Client: My target is the bacterial small ribosomal subunit protein uS15: MLTQKAKEKVIEQHKIHETDSGSSEVQVALLSEEILRLISHLKKHPKDFSSKRGLLRQVAKRRTLLAYLKHESPKRYVALAKKLGIKAA

My starting nanobody is: DVQLVESGGGVVQPGGSLRLSCVASGYKISNFVLGWYRQAPGKEREKVAHIFLDGITGYADSAKGRFTISRDESKNTVYLQMNSLRPEDTAAYYCRAFNAGSGKAYWGQGTLVTVSS

Backbone model:
């Protein structure tokens, strides 16, 4: 789980405007950081099934938010995918 | 198939409050990104608020601080509490459910809100 300080940094880096704390971009960015942390953790601890379940949940949640963003604004979706290094589908 | 039925619209004076409800049937609301949209006469439909599967909410600038989206999974209902209403809030308000898996959006029929003295 990301620290509060790390979460605040991600939020600041991905804000579009003042109302961005709940935006799809901010949430995808936070999930992407946590996903990377969990992947790295699971390489060292492959039998940590609790963390594996957490990873799958976070990946599914990120996919949901990306689909929502794509439907709302394809332009914002492409920009976010490029910024985070995620393949735009 | 998902069906959404809005209610709670009406005529209210400026500064007043209304609470809109949207009852879903066919599927549980916990499986959707839920939102409220509005369309004033002669204008394009615009987002007012959304609530994600995990409960995180977001608002259009015109609604922030005055409107609150919420949900009650036990009643399969999403709400929009509208406070400090202004004449420019006059519009048809629509509930929307978005299924990220299918990419499909489902809309209610709309409920009319008129803010007039």
């Amino acid at each position: 789980m990301l620290t509060q300080k790390a979460k605040e940094k991600v939020i600041e880096q991905h804000k579009i405007h003042e109302t961005d704390s709940g935006s799809s971009e901010v949430q995808v960015a936070l999930l992407s950081e946590e996903i990377l942390r969990l992947i790295s953790h699971l390489k060292k601890h492959p039998k940590d099934f609790s963390s594996k379940r957490g990873l799958l949940r976070q990946v599914a949640k990120r996919r949901t938010l990306l689909a929502y963003l794509k439907h709302e604004s394809p332009k914002r979706y492409v920009a976010l995918a490029k910024k985070l290094g995620i393949k735009a589908a | 198939d998902v069906q959404l039925v809005e209610s709670g619209g009406g005529v209210v004076q400026p500064g007043g409050s209304l609470r809109l409800s949207c009852v879903a049937s066919g599927y549980k609301i916990s499986n959707f990104v839920l939102g409220w949209y509005r369309q004033a006469p002669g204008k394009e439909r615009e987002k007012v608020a959304h609530i994600f599967l995990d409960g995180i909410t977001g608002y259009a600038d015109s609604a922030k601080g005055r409107f609150t989206i919420s949900r009650d999974e036990s009643k399969n209902t999403v709400y929009l509490q509208m406070n400090s209403l202004r004449p420019e809030d006059t519009a048809a308000y629509y509930c929307r459910a978005f299924n990220a898996g299918s990419g499909k959006a489902y809309w209610g029929q709309g409920t009319l809100v008129t803010v007039s003295s």

How does it sit?

Consultant: It has no pose on the target that can be trusted. Both the structures and the shifts in binding we discuss come from computation, not experiment. Numbering runs sequentially along each chain, without an antibody scheme, and every substitution is in the nanobody. Each round is compared with the best design so far, the incumbent.

Client: What about valine in place of Ile56 in CDR2, with lysine in place of Arg96 in CDR3?

Consultant: The pair is predicted to be advantageous and becomes the incumbent. A defined pose emerges: Lys96 forms a salt bridge with the target's Glu72, and both hydrogen-bonds to and rests against its His71. Val56 just grazes the target's Gln27. Lysine's slimmer tip may fit better than arginine's, but neither substitution can take the credit alone.

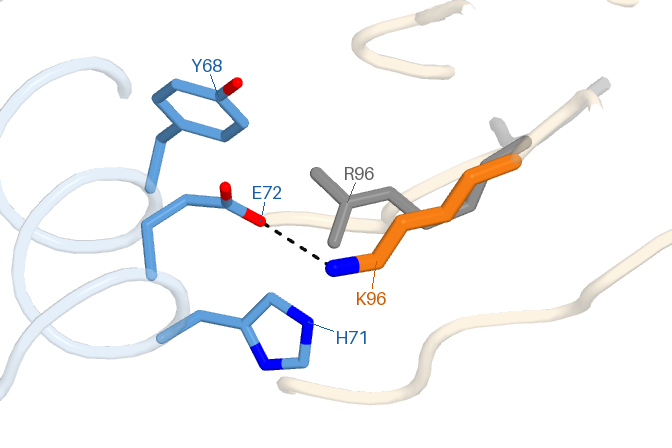
Lysine in place of Arg96 by His71 and Glu72, with the old side chain gray, the new one orange and target residues blue. Dashes in these pictures mark polar contacts in a single prediction; the description keeps to bonds found in a majority of the models.

Client: Arginine in place of Phe52, in CDR2?

Consultant: That is predicted to be severely damaging. Phe52 lies against the target's Gln27, Leu65 and Tyr68, and with arginine the pose becomes uncertain. This largely nonpolar patch probably suits a ring better than a charge.

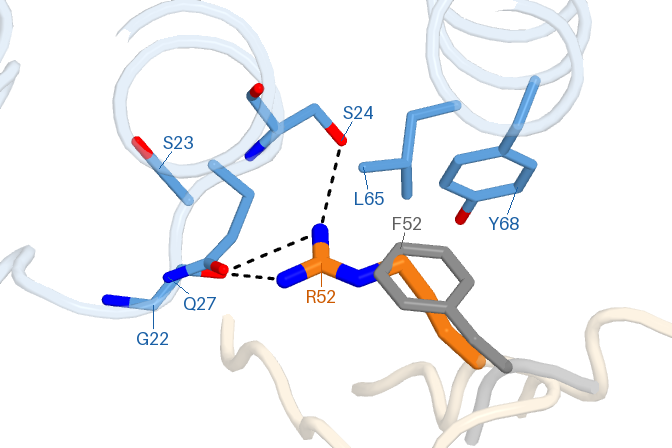
Arginine in place of Phe52, with target Gln27, Leu65 and Tyr68.

Client: Isoleucine in place of Phe98, in CDR3?

Consultant: The prediction is heavily damaging. Phe98 nestles against Ala67, Tyr68 and His71 on a target helix, whereas the variant has no reliable placement. Isoleucine is hydrophobic too, so the ring's size and flat shape seem to matter.

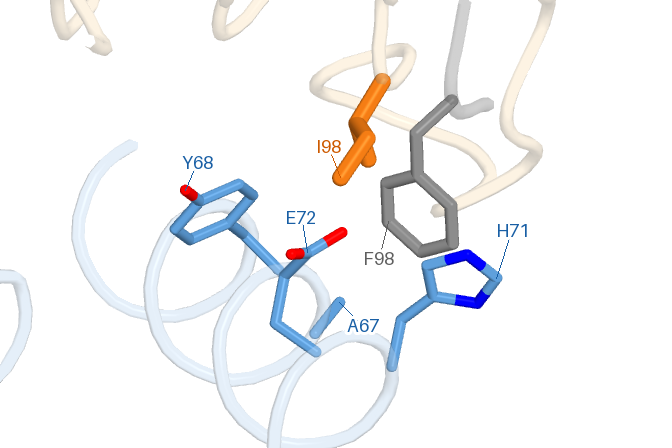
Isoleucine in place of Phe98, with target Ala67, Tyr68 and His71.

Client: Tyrosine in place of Phe98, plus valine in place of Ala100, also in CDR3?

Consultant: Together they are predicted to be damaging, and the pose is in doubt. Ala100 sits against the target's Thr64. Branched valine could crowd that spot, or tyrosine's hydroxyl could be unwelcome at 98.

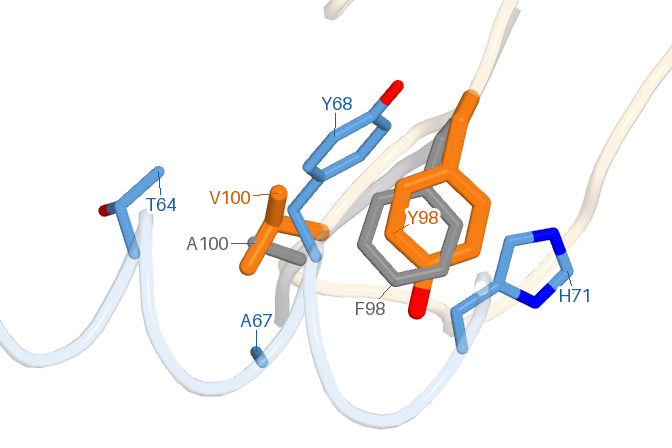
Tyrosine in place of Phe98 and valine in place of Ala100, with target Thr64, Tyr68 and His71.

Client: Leucine in place of Asp54 in CDR2, and leucine in place of Phe98?

Consultant: Strongly damaging, by prediction, with no settled pose. Asp54 has a salt bridge to the target's Lys61 that leucine cannot make. The ring at 98 goes too, so the blame cannot be divided.

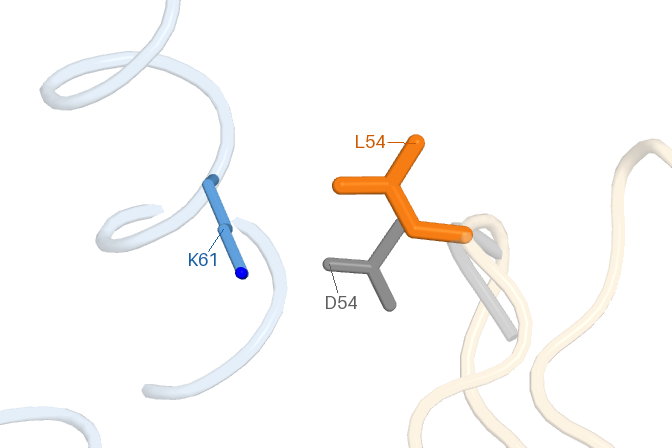
Leucine in place of Asp54, laid onto the earlier design's pose, with target Lys61.

Client: Histidine in place of Lys96, with serine in place of Phe98?

Consultant: This round is predicted to be very damaging, leaving the placement unclear. Shorter, mostly neutral histidine is a poor substitute for lysine opposite the target's Glu72, and serine is probably too small to cover what Phe98 covers.

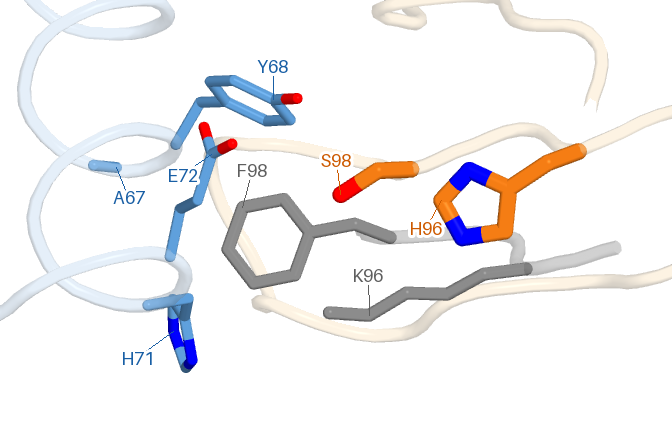
Histidine in place of Lys96 and serine in place of Phe98, with target Tyr68, His71 and Glu72.

Client: Threonine in place of Phe98, and glycine in place of Ala100?

Consultant: Expect a severely damaging effect. No dependable pose remains. Both residues shrink, presumably giving up contact along the target helix from Thr64 to His71, and glycine may also loosen the loop.

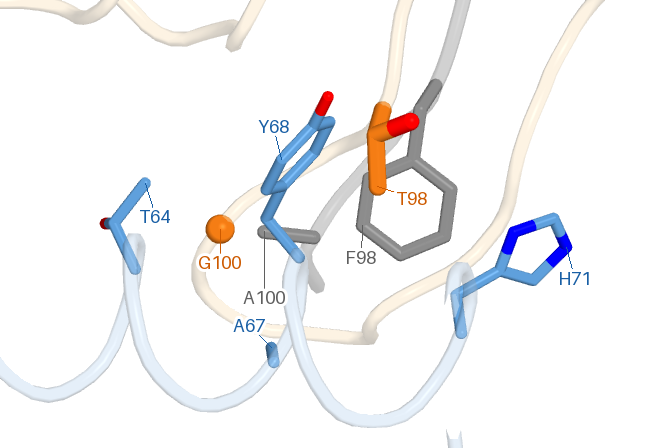
Threonine in place of Phe98 and glycine in place of Ala100, with target Thr64, Ala67 and His71.

Client: Asparagine in place of Lys96, with tyrosine in place of Phe98?

Consultant: These are predicted to be damaging, and the pose is again uncertain. Asparagine has no charge to offer the target's Glu72. Both rounds with Tyr98 suffer less than the others altering that position, which hints that keeping a ring helps, though the accompanying substitutions differ.

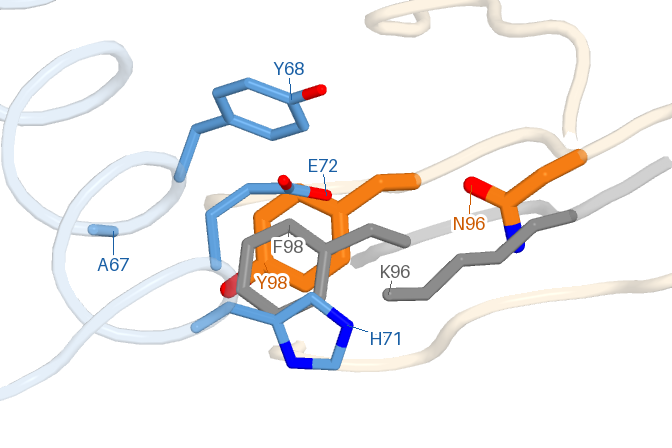
Asparagine in place of Lys96 and tyrosine in place of Phe98, with target Tyr68, His71 and Glu72.

Client: Tyrosine in place of Gly103, in CDR3?

Consultant: It is predicted to be highly advantageous and joins the incumbent. Glycine only brushes the target's His71, while tyrosine lies against Ala67, Lys70 and His71 and hydrogen-bonds to the His71 backbone. Elsewhere, the nanobody's His50 gains a hydrogen bond to the target's Gly22 backbone, and Phe52 reaches the target's Ser23 and Ser24. Covering unused helix surface apparently seats the whole binder better.

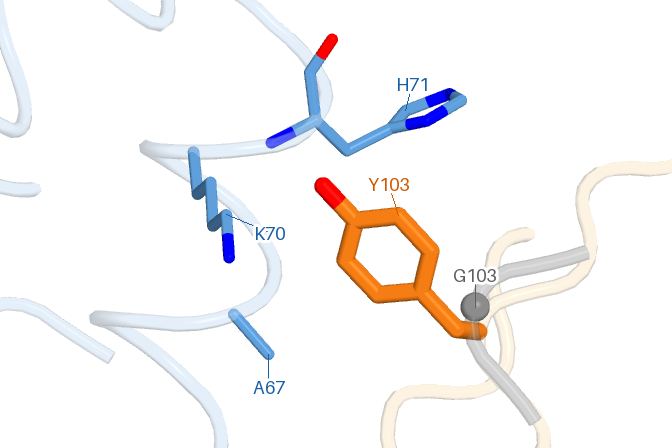
Tyrosine in place of Gly103, with target Ala67, Lys70 and His71.

Client: Glutamine in place of Phe52, and tyrosine in place of its neighbor Leu53?

Consultant: The predicted effect is badly damaging, with no clear pose. Polar glutamine likely cannot reproduce the broad packing of Phe52. Leu53 only skims the target's Thr64, and tyrosine's own effect there is unknown.

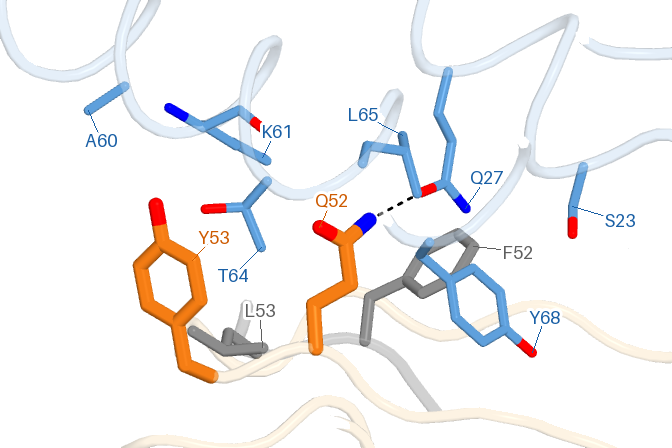
Glutamine in place of Phe52 and tyrosine in place of Leu53, with target Gln27, Thr64, Leu65 and Tyr68.

Client: Valine in place of Phe52, with tyrosine in place of Lys96?

Consultant: That combination is predicted to be deeply damaging, and its placement is unreliable. Valine is probably too short to span the target's patch from Ser23 to Tyr68, and tyrosine gives up the salt bridge to Glu72.

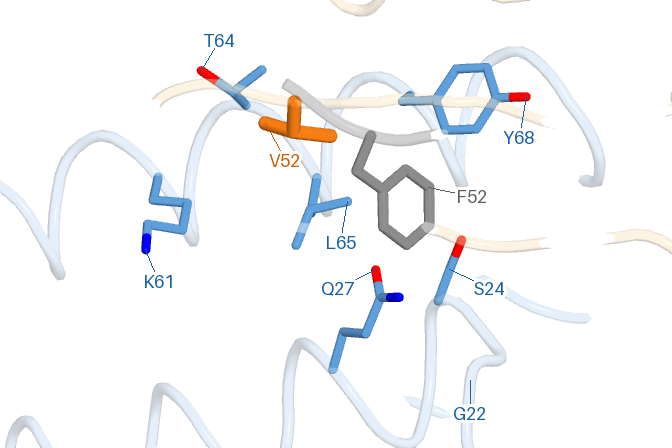
Valine in place of Phe52, with target Gln27, Leu65 and Tyr68.

Client: Leucine in place of Ala100, and phenylalanine in place of Tyr103?

Consultant: Predictions call this severely damaging. The pose loses definition. Leucine may be too bulky beside the target's Thr64, and phenylalanine lacks the hydroxyl that may supply the bond to its His71 backbone. Either could be responsible.

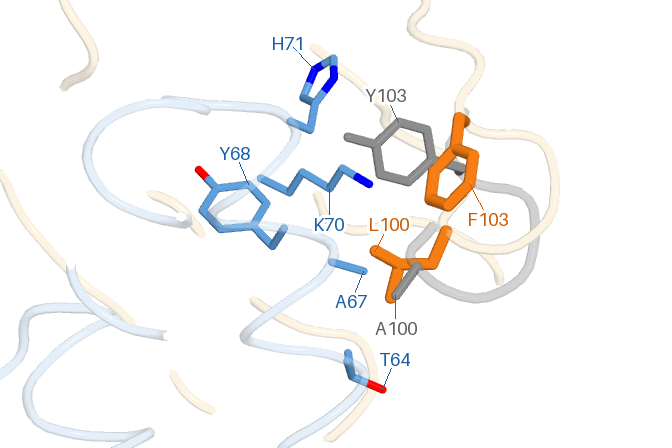
Leucine in place of Ala100 and phenylalanine in place of Tyr103, with target Thr64, Ala67 and His71.

Client: Tyrosine in place of Val33 in CDR1, with valine in place of Phe98?

Consultant: They are predicted to be very damaging, and no trustworthy pose results. Both original residues touch the target's Tyr68. A ring added at 33 does not appear to compensate for the one removed at 98, and might itself be too large.

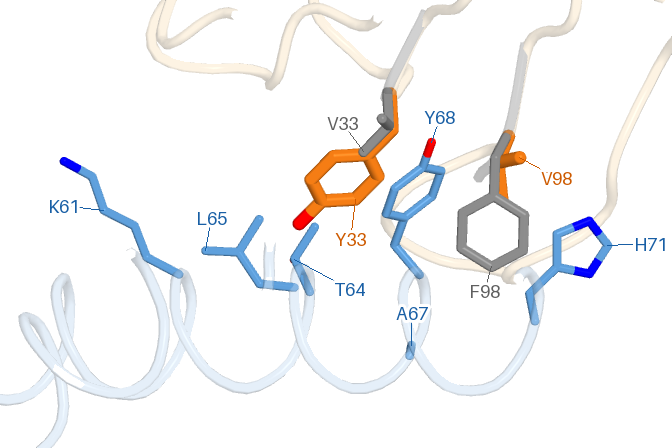
Tyrosine in place of Val33 and valine in place of Phe98, laid onto the earlier design's pose, with target Tyr68 and His71.

Client: Alanine in place of Val56, and serine in place of Phe98?

Consultant: A strongly damaging result is predicted, with the binder's position unresolved. Val56 now rests on the target's Gln27, which alanine may not reach, though losing the Phe98 ring could be explanation enough.

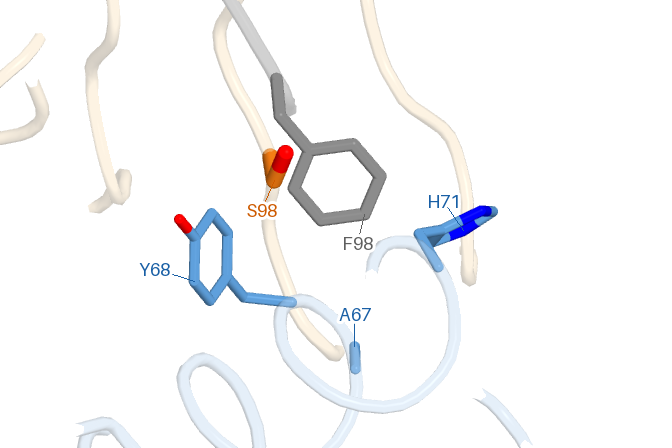
Serine in place of Phe98, with target Ala67, Tyr68 and His71.

Client: Leucine in place of Phe52, with arginine in place of Asp54?

Consultant: This is predicted to be heavily damaging, although a pose survives. Leucine keeps the target's Gln27, Leu65 and Tyr68 but loses Ser23 and Ser24. Arg54 lies against the target's Lys61, so a likely repulsion replaces the salt bridge. In the framework, Tyr37 loses its hydrogen bond to the target's Tyr68, and a new bridge from Lys47 to the target's Glu72 evidently falls short of compensating.

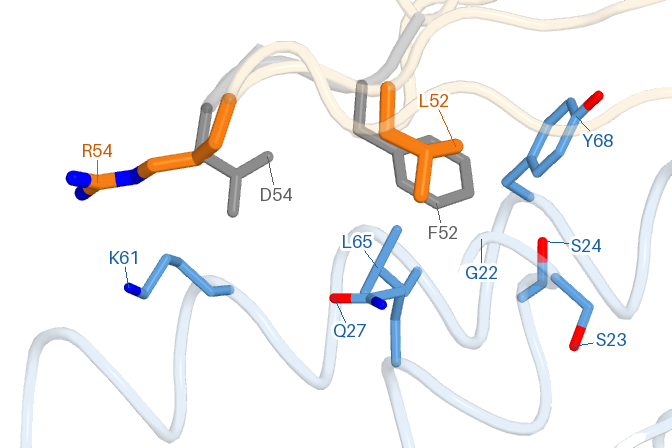
Leucine in place of Phe52 and arginine in place of Asp54, with target Ser23, Ser24, Lys61 and Tyr68.

Client: Glutamine in place of Ala100?

Consultant: It is predicted to be damaging. Glutamine touches the target's Thr64 as alanine does, and Asp54 even adds packing against the target's Lys61, so the contacts don't explain the loss.

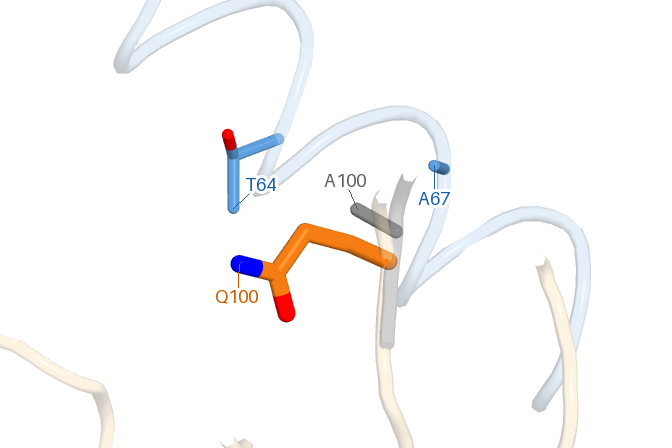
Glutamine in place of Ala100, with target Thr64 and Ala67.

Client: Serine in place of Ala100?

Consultant: Serine is predicted to be tolerated, with essentially no change, so the incumbent keeps alanine. It stays against the target's Thr64 and adds a hydrogen bond to it, perhaps worth no more than the bonds to water it replaces. Small size seems to count for more than polarity here.

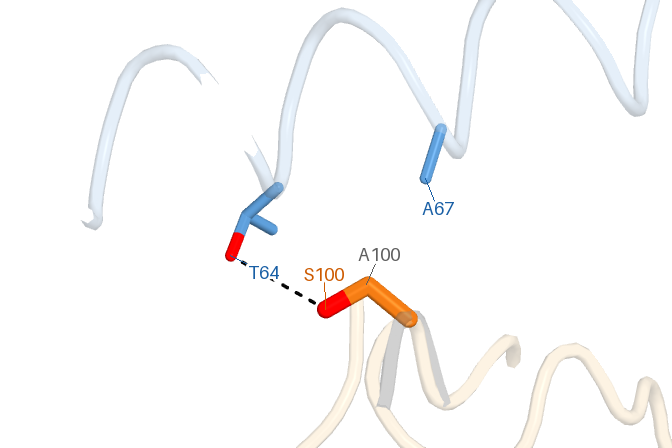
Serine in place of Ala100, with target Thr64 and Ala67.

Client: Isoleucine in place of Val33, and arginine in place of Ser102 in CDR3?

Consultant: The pair is predicted to be advantageous and is carried forward. Ile33 leans on the target's Tyr68 as valine does, perhaps more snugly. Neither residue at 102 makes lasting contact with the target, and Lys96 stops packing against its His71 while keeping the hydrogen bond. The contacts leave the source of the gain unclear.

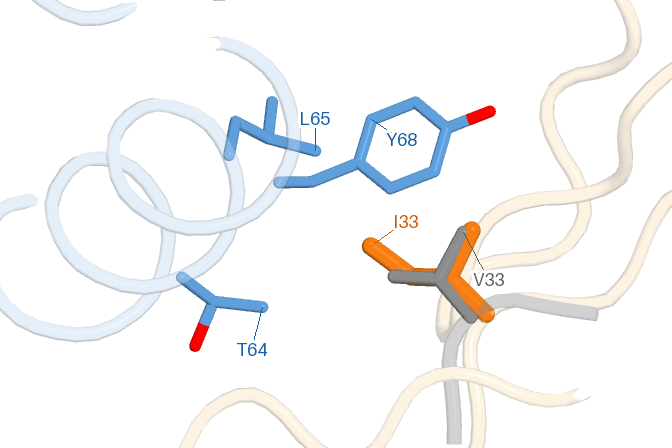
Isoleucine in place of Val33, with target Thr64, Leu65 and Tyr68.

Client: Which design comes out best overall?

Consultant: The one carrying Ile33, Val56, Lys96, Arg102 and Tyr103. It has a well-defined modelled interface and is predicted to bind far better than the start: DVQLVESGGGVVQPGGSLRLSCVASGYKISNFILGWYRQAPGKEREKVAHIFLDGVTGYADSAKGRFTISRDESKNTVYLQMNSLRPEDTAAYYCKAFNAGRYKAYWGQGTLVTVSS

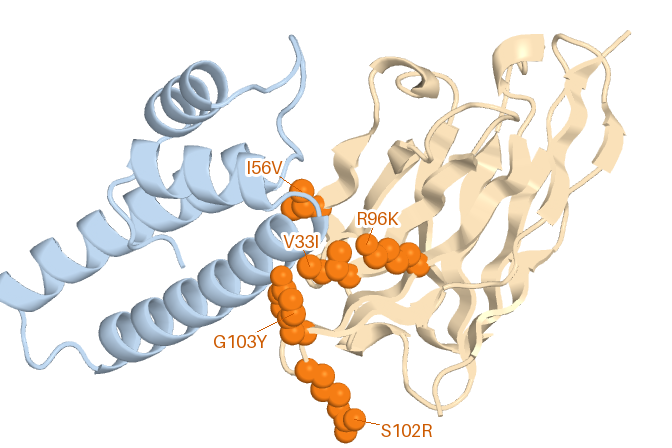
The whole final complex, with the target pale blue, the binder pale orange and side chains that differ from the start as orange spheres.

Client: So what does this target want from a binder?

Consultant: The predictions favor aromatic rings along its helical face: Phe52 over the target's Gln27, Leu65 and Tyr68, Phe98 against its Ala67, Tyr68 and His71, and Tyr103 beside its Ala67 and His71. Complementary charges flank them, with Asp54 facing the target's Lys61 and Lys96 its Glu72, though neither is varied alone. Modest aliphatic residues suit 33 and 56, and alanine or serine suits 100.

The framework contributes too. Tyr37 and Lys47 hydrogen-bond to the target's Tyr68, while the nanobody's Asp61 and Lys64, along with His50 of CDR2, bond to the target loop from His17 to Gly22.

The predictions argue against giving up the ring at 52 or 98, putting a long side chain at 100 and, less certainly, removing or reversing the charge at 54 or 96.